Designing a minibinder against a bacterial periplasmic heavy metal sensor

The binder covers a long, mostly helical face of a bacterial periplasmic heavy metal sensor, where leucines, isoleucines and valines lie among glutamines and charged residues. It is an 85-residue minibinder that lays two helices along this face. All structures and outcomes here are computed predictions, not assay measurements.

Target sequence: MQQQRTIGLKPEQRTTITRAIQEFQTKVLDLQWQMQDETQRLTELLDKPAVDQTAALAQIDKLLAVERDVKRAHIGLLIQIKNNLTADQQARLRQVSSP

Starting binder: MPSERREELQEAIEAASEQFKEMVEEFRERREEREERAKDPNNPNPIRDAILAIIDRRLERMLIRFFAAFHNLLIDIALDFPEEE

Predicted starting complex, target first:
Amino acid sequence: MQQQRTIGLKPEQRTTITRAIQEFQTKVLDLQWQMQDETQRLTELLDKPAVDQTAALAQIDKLLAVERDVKRAHIGLLIQIKNNLTADQQARLRQVSSP
Amino acid sequence: MPSERREELQEAIEAASEQFKEMVEEFRERREEREERAKDPNNPNPIRDAILAIIDRRLERMLIRFFAAFHNLLIDIALDFPEEE
């Protein structure tokens, strides 16, 4: 009935993927706190009657760096999963994900 | 879902999905609030809130794209086990 959805993960692969997801969650949580902190610092700079443009733009660069790190964490997790799968498992995954 | 190893992977995926949902909701709510504050005539700093809303909108869009791409993949991985009729 749903056998085309079966990737055929071995127990060791399930454990490795679980750990990778958990490490990813921890990293993204830290990045989320960084986003909140860097946004608050920008808010304080923009709250002044005369805004220091150099400081504000430098703070925007820090927020962009956090955004980059979030993208890297997501893509990094996908690469870890891909490298943990055999070619046949990857082919089944594309078929399940593709519509 | 009854197996212990499947349970651990499913729990990790569900926790990651919930974390993403919470992040998207946080940025969306902050963006909407800041957009409304930027239009509020009693707001002493409407330009600040407009700038922050632009930033929150970009971050919200990034998170939505990654959540949509990851959610289906991670769910398919979580449901992987032999089935027999």

Each mutant is compared with the parent sequence, meaning the best design so far. Swaps always refer to the binder.

The first mutant is Leu79Lys, in the second helix, where the leucine makes no lasting contact with the target. In this variant, the predicted bond with the target is about as strong as in the parent sequence. The lysine finds no partner either, probably because the position lies outside the interface. The swap is not kept.

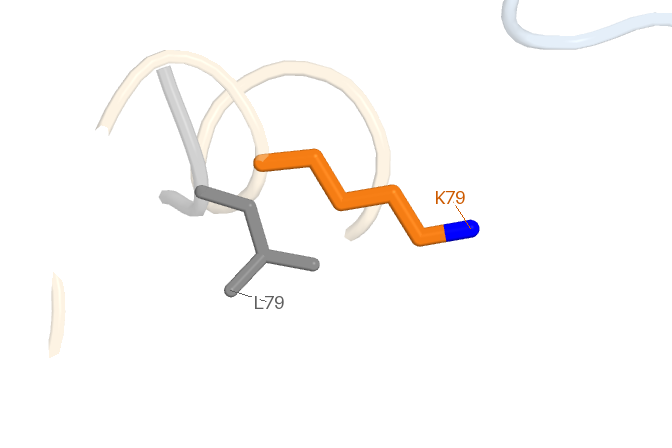
Leu79Lys, with no target residue near enough to draw; close-ups show the old side chain in gray, the new one in orange and target residues in blue. The close-ups each come from a single predicted structure, whose polar contacts are dashed; some don't hold up in repeat predictions, and the text doesn't count them.

Asp80Glu lengthens an aspartate that hydrogen bonds to the backbone of the target's Ile7, Gly8 and Leu9 and forms a salt bridge with its Arg14. Under this swap, predicted affinity holds steady. The glutamate only grazes target Thr6 and Ile7, so the lost polar network may have been worth little more than the cost of shedding its water. The parent sequence stays.

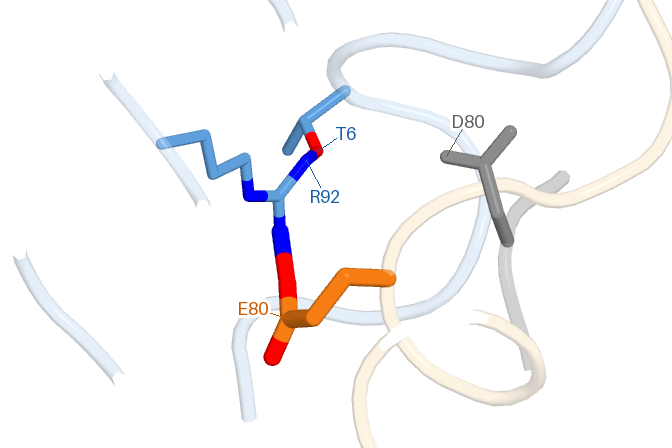
Asp80Glu near target Thr6 and Arg92, with the old binder laid onto the new pose.

Leu74Arg + Asp76Asn changes a leucine that brushes target Ile21 and Ile81 and an aspartate resting on target Val96. Computed affinity following the pair turns out essentially unchanged. Arg74 has no stable partner, while Asn76 reaches target Leu93 as well as Val96. Small gains and losses elsewhere may cancel, and neither swap is retained.

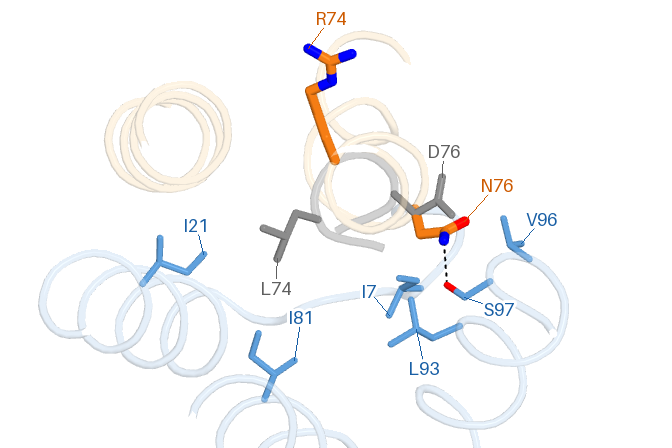
Leu74Arg + Asp76Asn with target residues including Ile21, Ile81, Leu93 and Val96.

Glu8Tyr + Asp76Tyr replaces a first-helix glutamate that skims target Thr18, along with the same aspartate on target Val96. The modelled bond is about as strong as in the parent sequence. Tyr8 still only skims Thr18, and Tyr76 adds target Leu93, as asparagine did. The rings apparently bury little useful surface, and both are dropped.

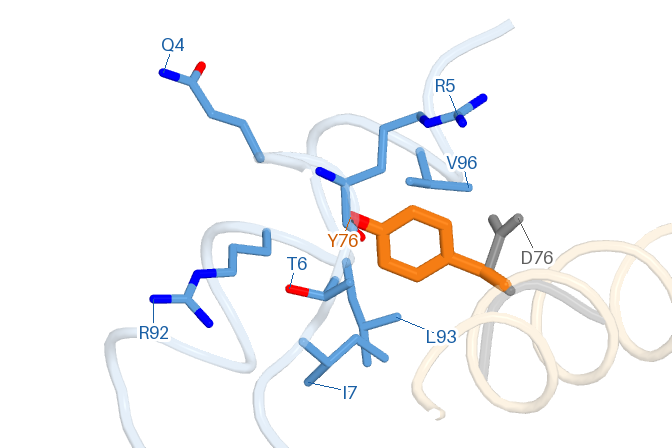
Asp76Tyr with target residues including Ile7, Arg92, Leu93 and Val96.

Arg30Glu + Leu73Ile alters a first-helix arginine lightly touching target Gln36 and Thr39, and a second-helix leucine packed against target Leu93. Under these swaps, expected affinity holds steady. Glu30 has no regular contact, and Ile73 just reaches target Leu78, Leu93 and Ser97. Neither original contact seems essential, and the parent sequence is unchanged.

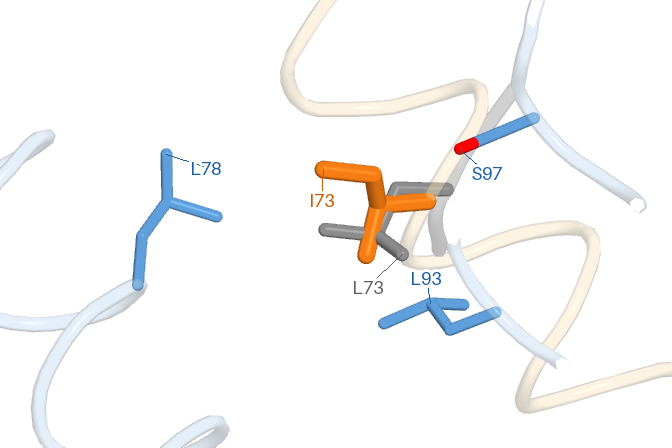
Leu73Ile with target Leu78, Leu93 and Ser97.

Ala15Tyr + Glu26Asn falls in the first helix, where the alanine grazes target Gln25 and the glutamate hydrogen bonds to target Gln32 and Gln36. Predicted affinity turns out lower, and the pair is rejected. The mutant cannot be placed reliably on the target, so its contacts are unknown. Asparagine may be too short for those hydrogen bonds, or tyrosine too bulky, but the two effects cannot be separated.

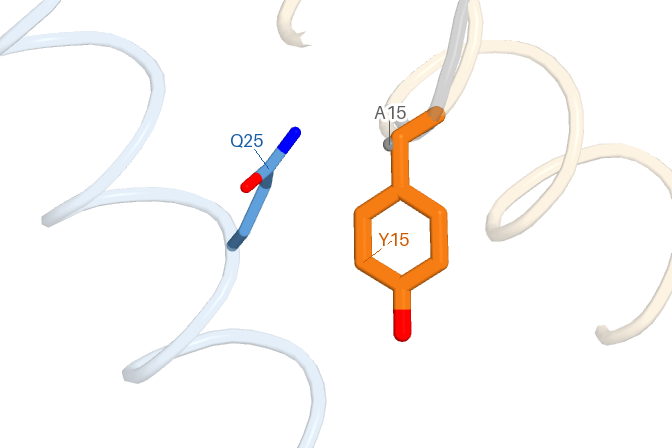
Ala15Tyr beside target Gln25.

Leu74Tyr + Glu83Leu changes the leucine near target Ile21 and Ile81, plus a tail glutamate with no steady partner. In this variant, the computed bond roughly matches that of the parent sequence. Leu83 leans on target Arg5, Tyr74 makes no lasting contact, and binder Gln19 loses its hydrogen bond to the backbone of target Gln25. It looks like an even trade, and neither swap is kept.

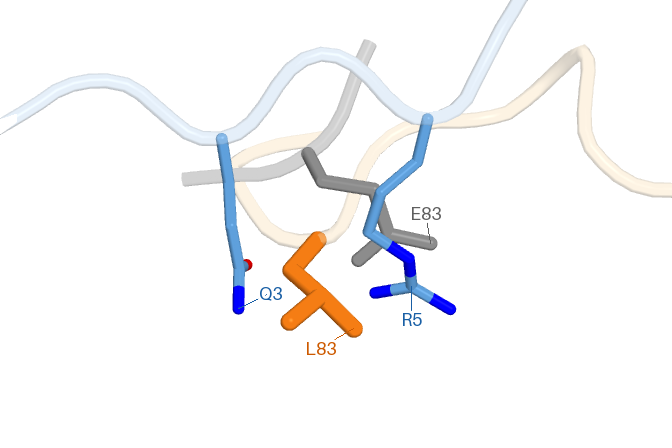
Glu83Leu with target Gln3 and Arg5.

Arg58Glu reverses a second-helix charge that pairs with target Glu67 but also lies near the positive target Lys71. Under this swap, predicted affinity holds steady. Glu58 has no stable contact, and binder Phe20 loses its packing against target Phe24 and His74. Relief from repulsion by Lys71 might offset the lost salt bridge. The parent sequence keeps its arginine.

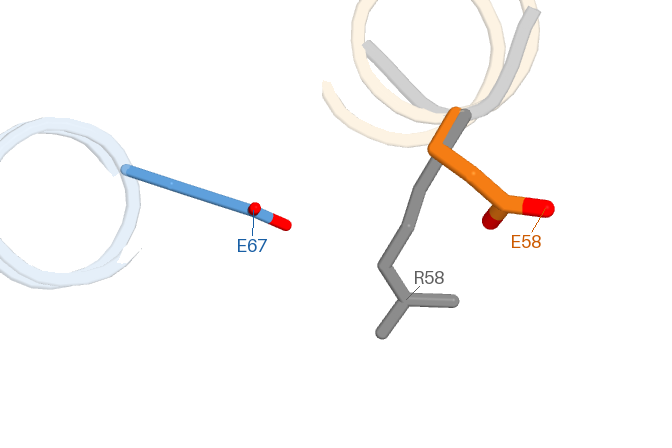
Arg58Glu with target Glu67.

Arg48His sits early in the second helix, where the arginine lies against target Leu46 and Asp47 and forms a salt bridge with the latter. Modelled affinity turns out much lower, and no dependable binding pose emerges. Histidine is shorter and mostly neutral, so it probably cannot supply the reach and charge that suit Asp47. The swap is discarded.

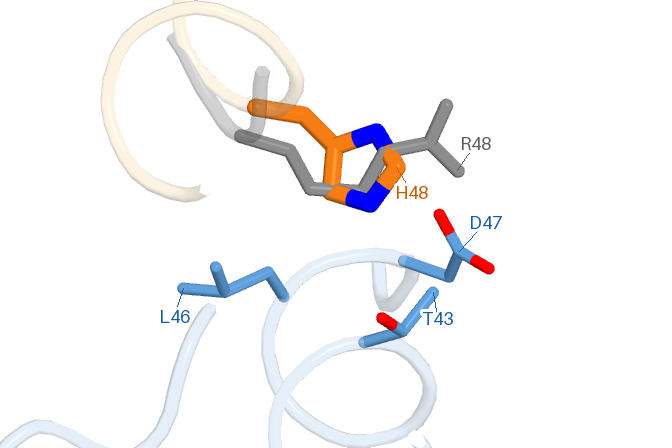
Arg48His with target Thr43, Leu46 and Asp47.

Ala15Gly + Leu52Asp changes the alanine beside target Gln25 and a second-helix leucine nestled against target Leu42 and Thr43. The predicted bond is weaker than in the parent sequence, with no trustworthy structure to inspect. Burying aspartate against a leucine is costly, and glycine destabilizes helices, so either or both could be responsible. Neither goes forward.

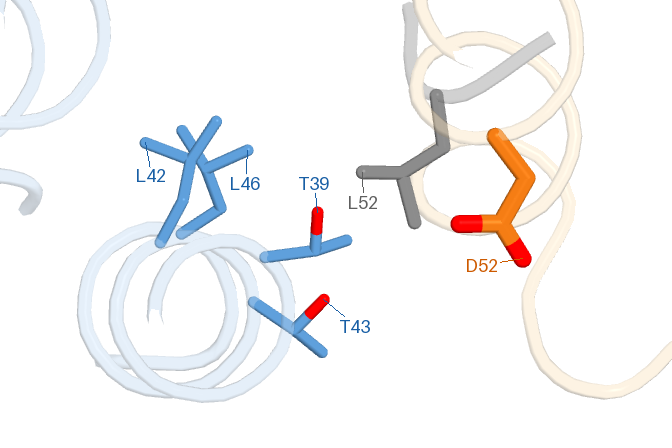
Leu52Asp with target Thr39, Leu42, Thr43 and Leu46.

Arg48Met + Leu52Ile replaces both the arginine paired with target Asp47 and the leucine on target Leu42 and Thr43. Under this pair, computed affinity goes down sharply, and the binder's placement is uncertain. Methionine is long but uncharged, which fits the idea that position 48 needs its salt bridge, although the branched isoleucine may also fit poorly. Both are rejected.

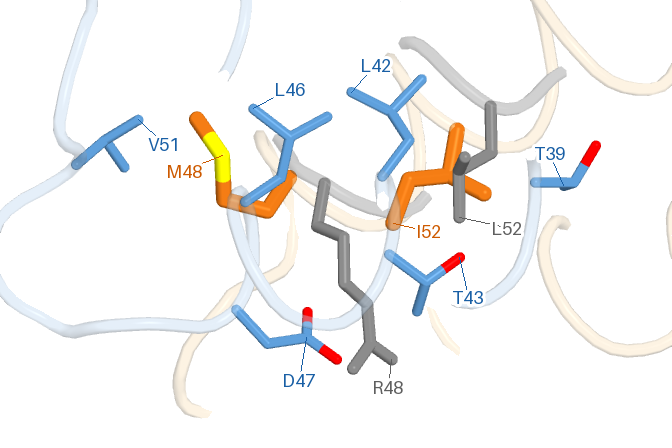
Arg48Met + Leu52Ile with target residues including Leu42, Thr43, Leu46 and Asp47.

Arg6Met + Arg48His changes a first-helix arginine that brushes target Arg14, together with the partner of target Asp47. Expected affinity turns out lower, again without a reliable pose. Arg48His was damaging alone and is the likely cause, and there are no contacts to explain why this drop is milder. The parent sequence is still the starting binder.

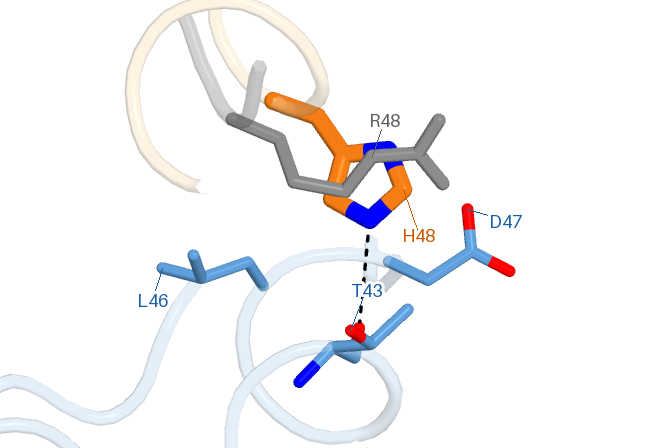
Arg48His in the double mutant, with target Thr43, Leu46 and Asp47.

Phe66Ile replaces a ring in the middle of the second helix that rests on target Lys71, His74 and Ile75. In this variant, the predicted bond is much stronger than in the parent sequence. Ile66 keeps only His74, while binder Phe20 loses target His74 and binder Leu59 loses target Glu67. Those contacts do not explain the gain, though a smaller side chain might let the helices seat with less strain. This mutant becomes the parent sequence.

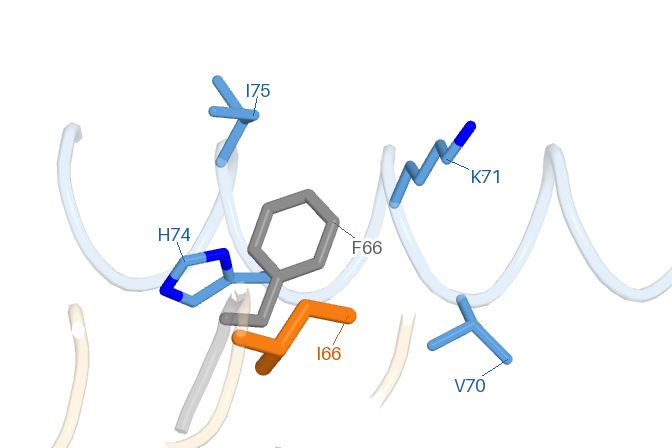
Phe66Ile with target Val70, Lys71, His74 and Ile75.

Arg58Tyr removes an arginine that now packs against target Leu64 and Glu67, still pairing with Glu67 near target Lys71. Under this swap, modelled affinity goes down steeply. Tyrosine touches Glu67 without a salt bridge, and binder Leu59, Met62 and Asp76 lose target Met35, Val70 and Val96, respectively. Glutamate was tolerated here earlier, so lost charge alone is an incomplete explanation. The ring may disturb nearby packing, or the arginine may matter more alongside Ile66. Arg58 stays.

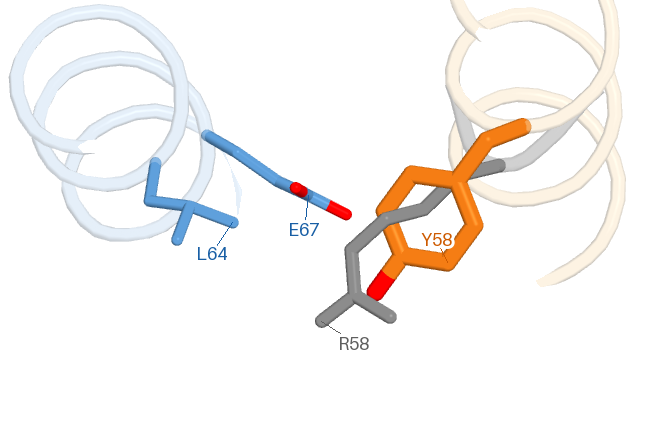
Arg58Tyr with target Leu64 and Glu67.

Arg34Asn shortens a first-helix residue that only skims target Thr39 and Thr43. Predicted affinity turns out far lower, and the swap is dropped. Asn34 has no steady contact, but so small a change hardly accounts for the result. Asparagine is a poor helix former and may unsettle the binder itself.

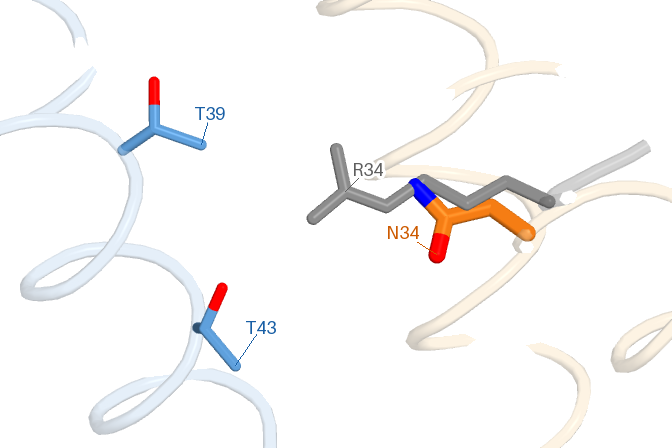
Arg34Asn with target Thr39 and Thr43.

Met23Ile + Asp80Glu changes a first-helix methionine lying on target Val28 and Gln32, and the aspartate bonded to the backbone of target Ile7, Gly8 and Leu9. The computed bond is stronger than in the parent sequence, and both swaps are kept. Ile23 retains Gln32, and Glu80 leaves the loop for target Arg92. Binder Phe20, Ile66 and Phe67 gain target Gln25, Lys71 and Val28, respectively, while binder Gln19 loses a backbone hydrogen bond and binder Asp76 loses its packing. Ile23 may make room for Phe67. Asp80Glu alone was neutral, but in a different parent sequence, so neither swap can take sole credit.

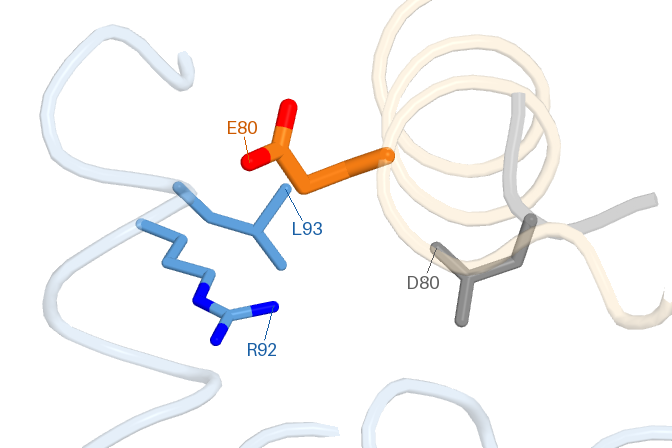
Asp80Glu near target Arg92 and Leu93, with the old binder laid onto the new pose.

The best design overall is Met23Ile + Phe66Ile + Asp80Glu. It is predicted to bind far better than the starting binder, and its interface is modelled with confidence.

Final binder: MPSERREELQEAIEAASEQFKEIVEEFRERREEREERAKDPNNPNPIRDAILAIIDRRLERMLIRIFAAFHNLLIDIALEFPEEE

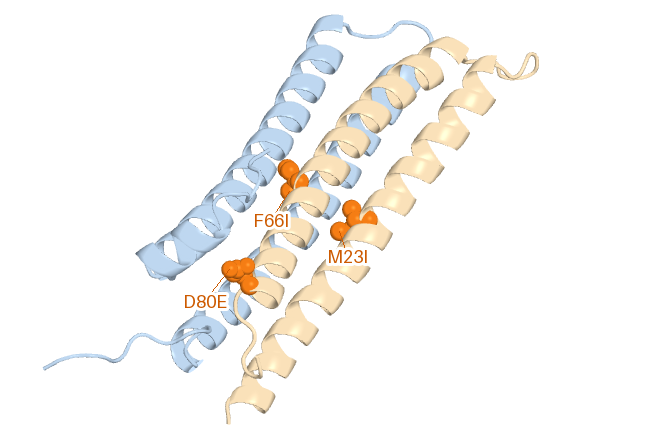
The whole final complex, with the target in pale blue, the binder in pale orange and the side chains that differ from the start as orange spheres.

The predictions favor a long hydrophobic stripe with a few polar anchors. At one end, the binder wants arginine at 48 against target Asp47, with Ile51 and Leu52 covering the patch around target Leu42 and Leu46. In the middle, binder Phe27, Leu59 and Leu63 gather on target Met35, and binder Phe20, Phe67 and Phe70 cover target Phe24 and Val28, although these six were never varied. Binder Gln19 and Glu26 add hydrogen bonds to target Gln25 and Gln36. The clearest gain comes from isoleucine in place of phenylalanine at 66, facing target Lys71 and His74, and Ile23 with Glu80 is favored as a pair.

The predictions argue against removing the charge at binder position 48, placing tyrosine at 58 or putting asparagine at 34. Less directly, they also disfavor Ala15Tyr + Glu26Asn and Ala15Gly + Leu52Asp. The swaps tried at binder positions 8, 30, 73, 74, 76, 79 and 83 make little difference. On this surface, the fit of the central side chains appears to matter more than extra contacts at the edge.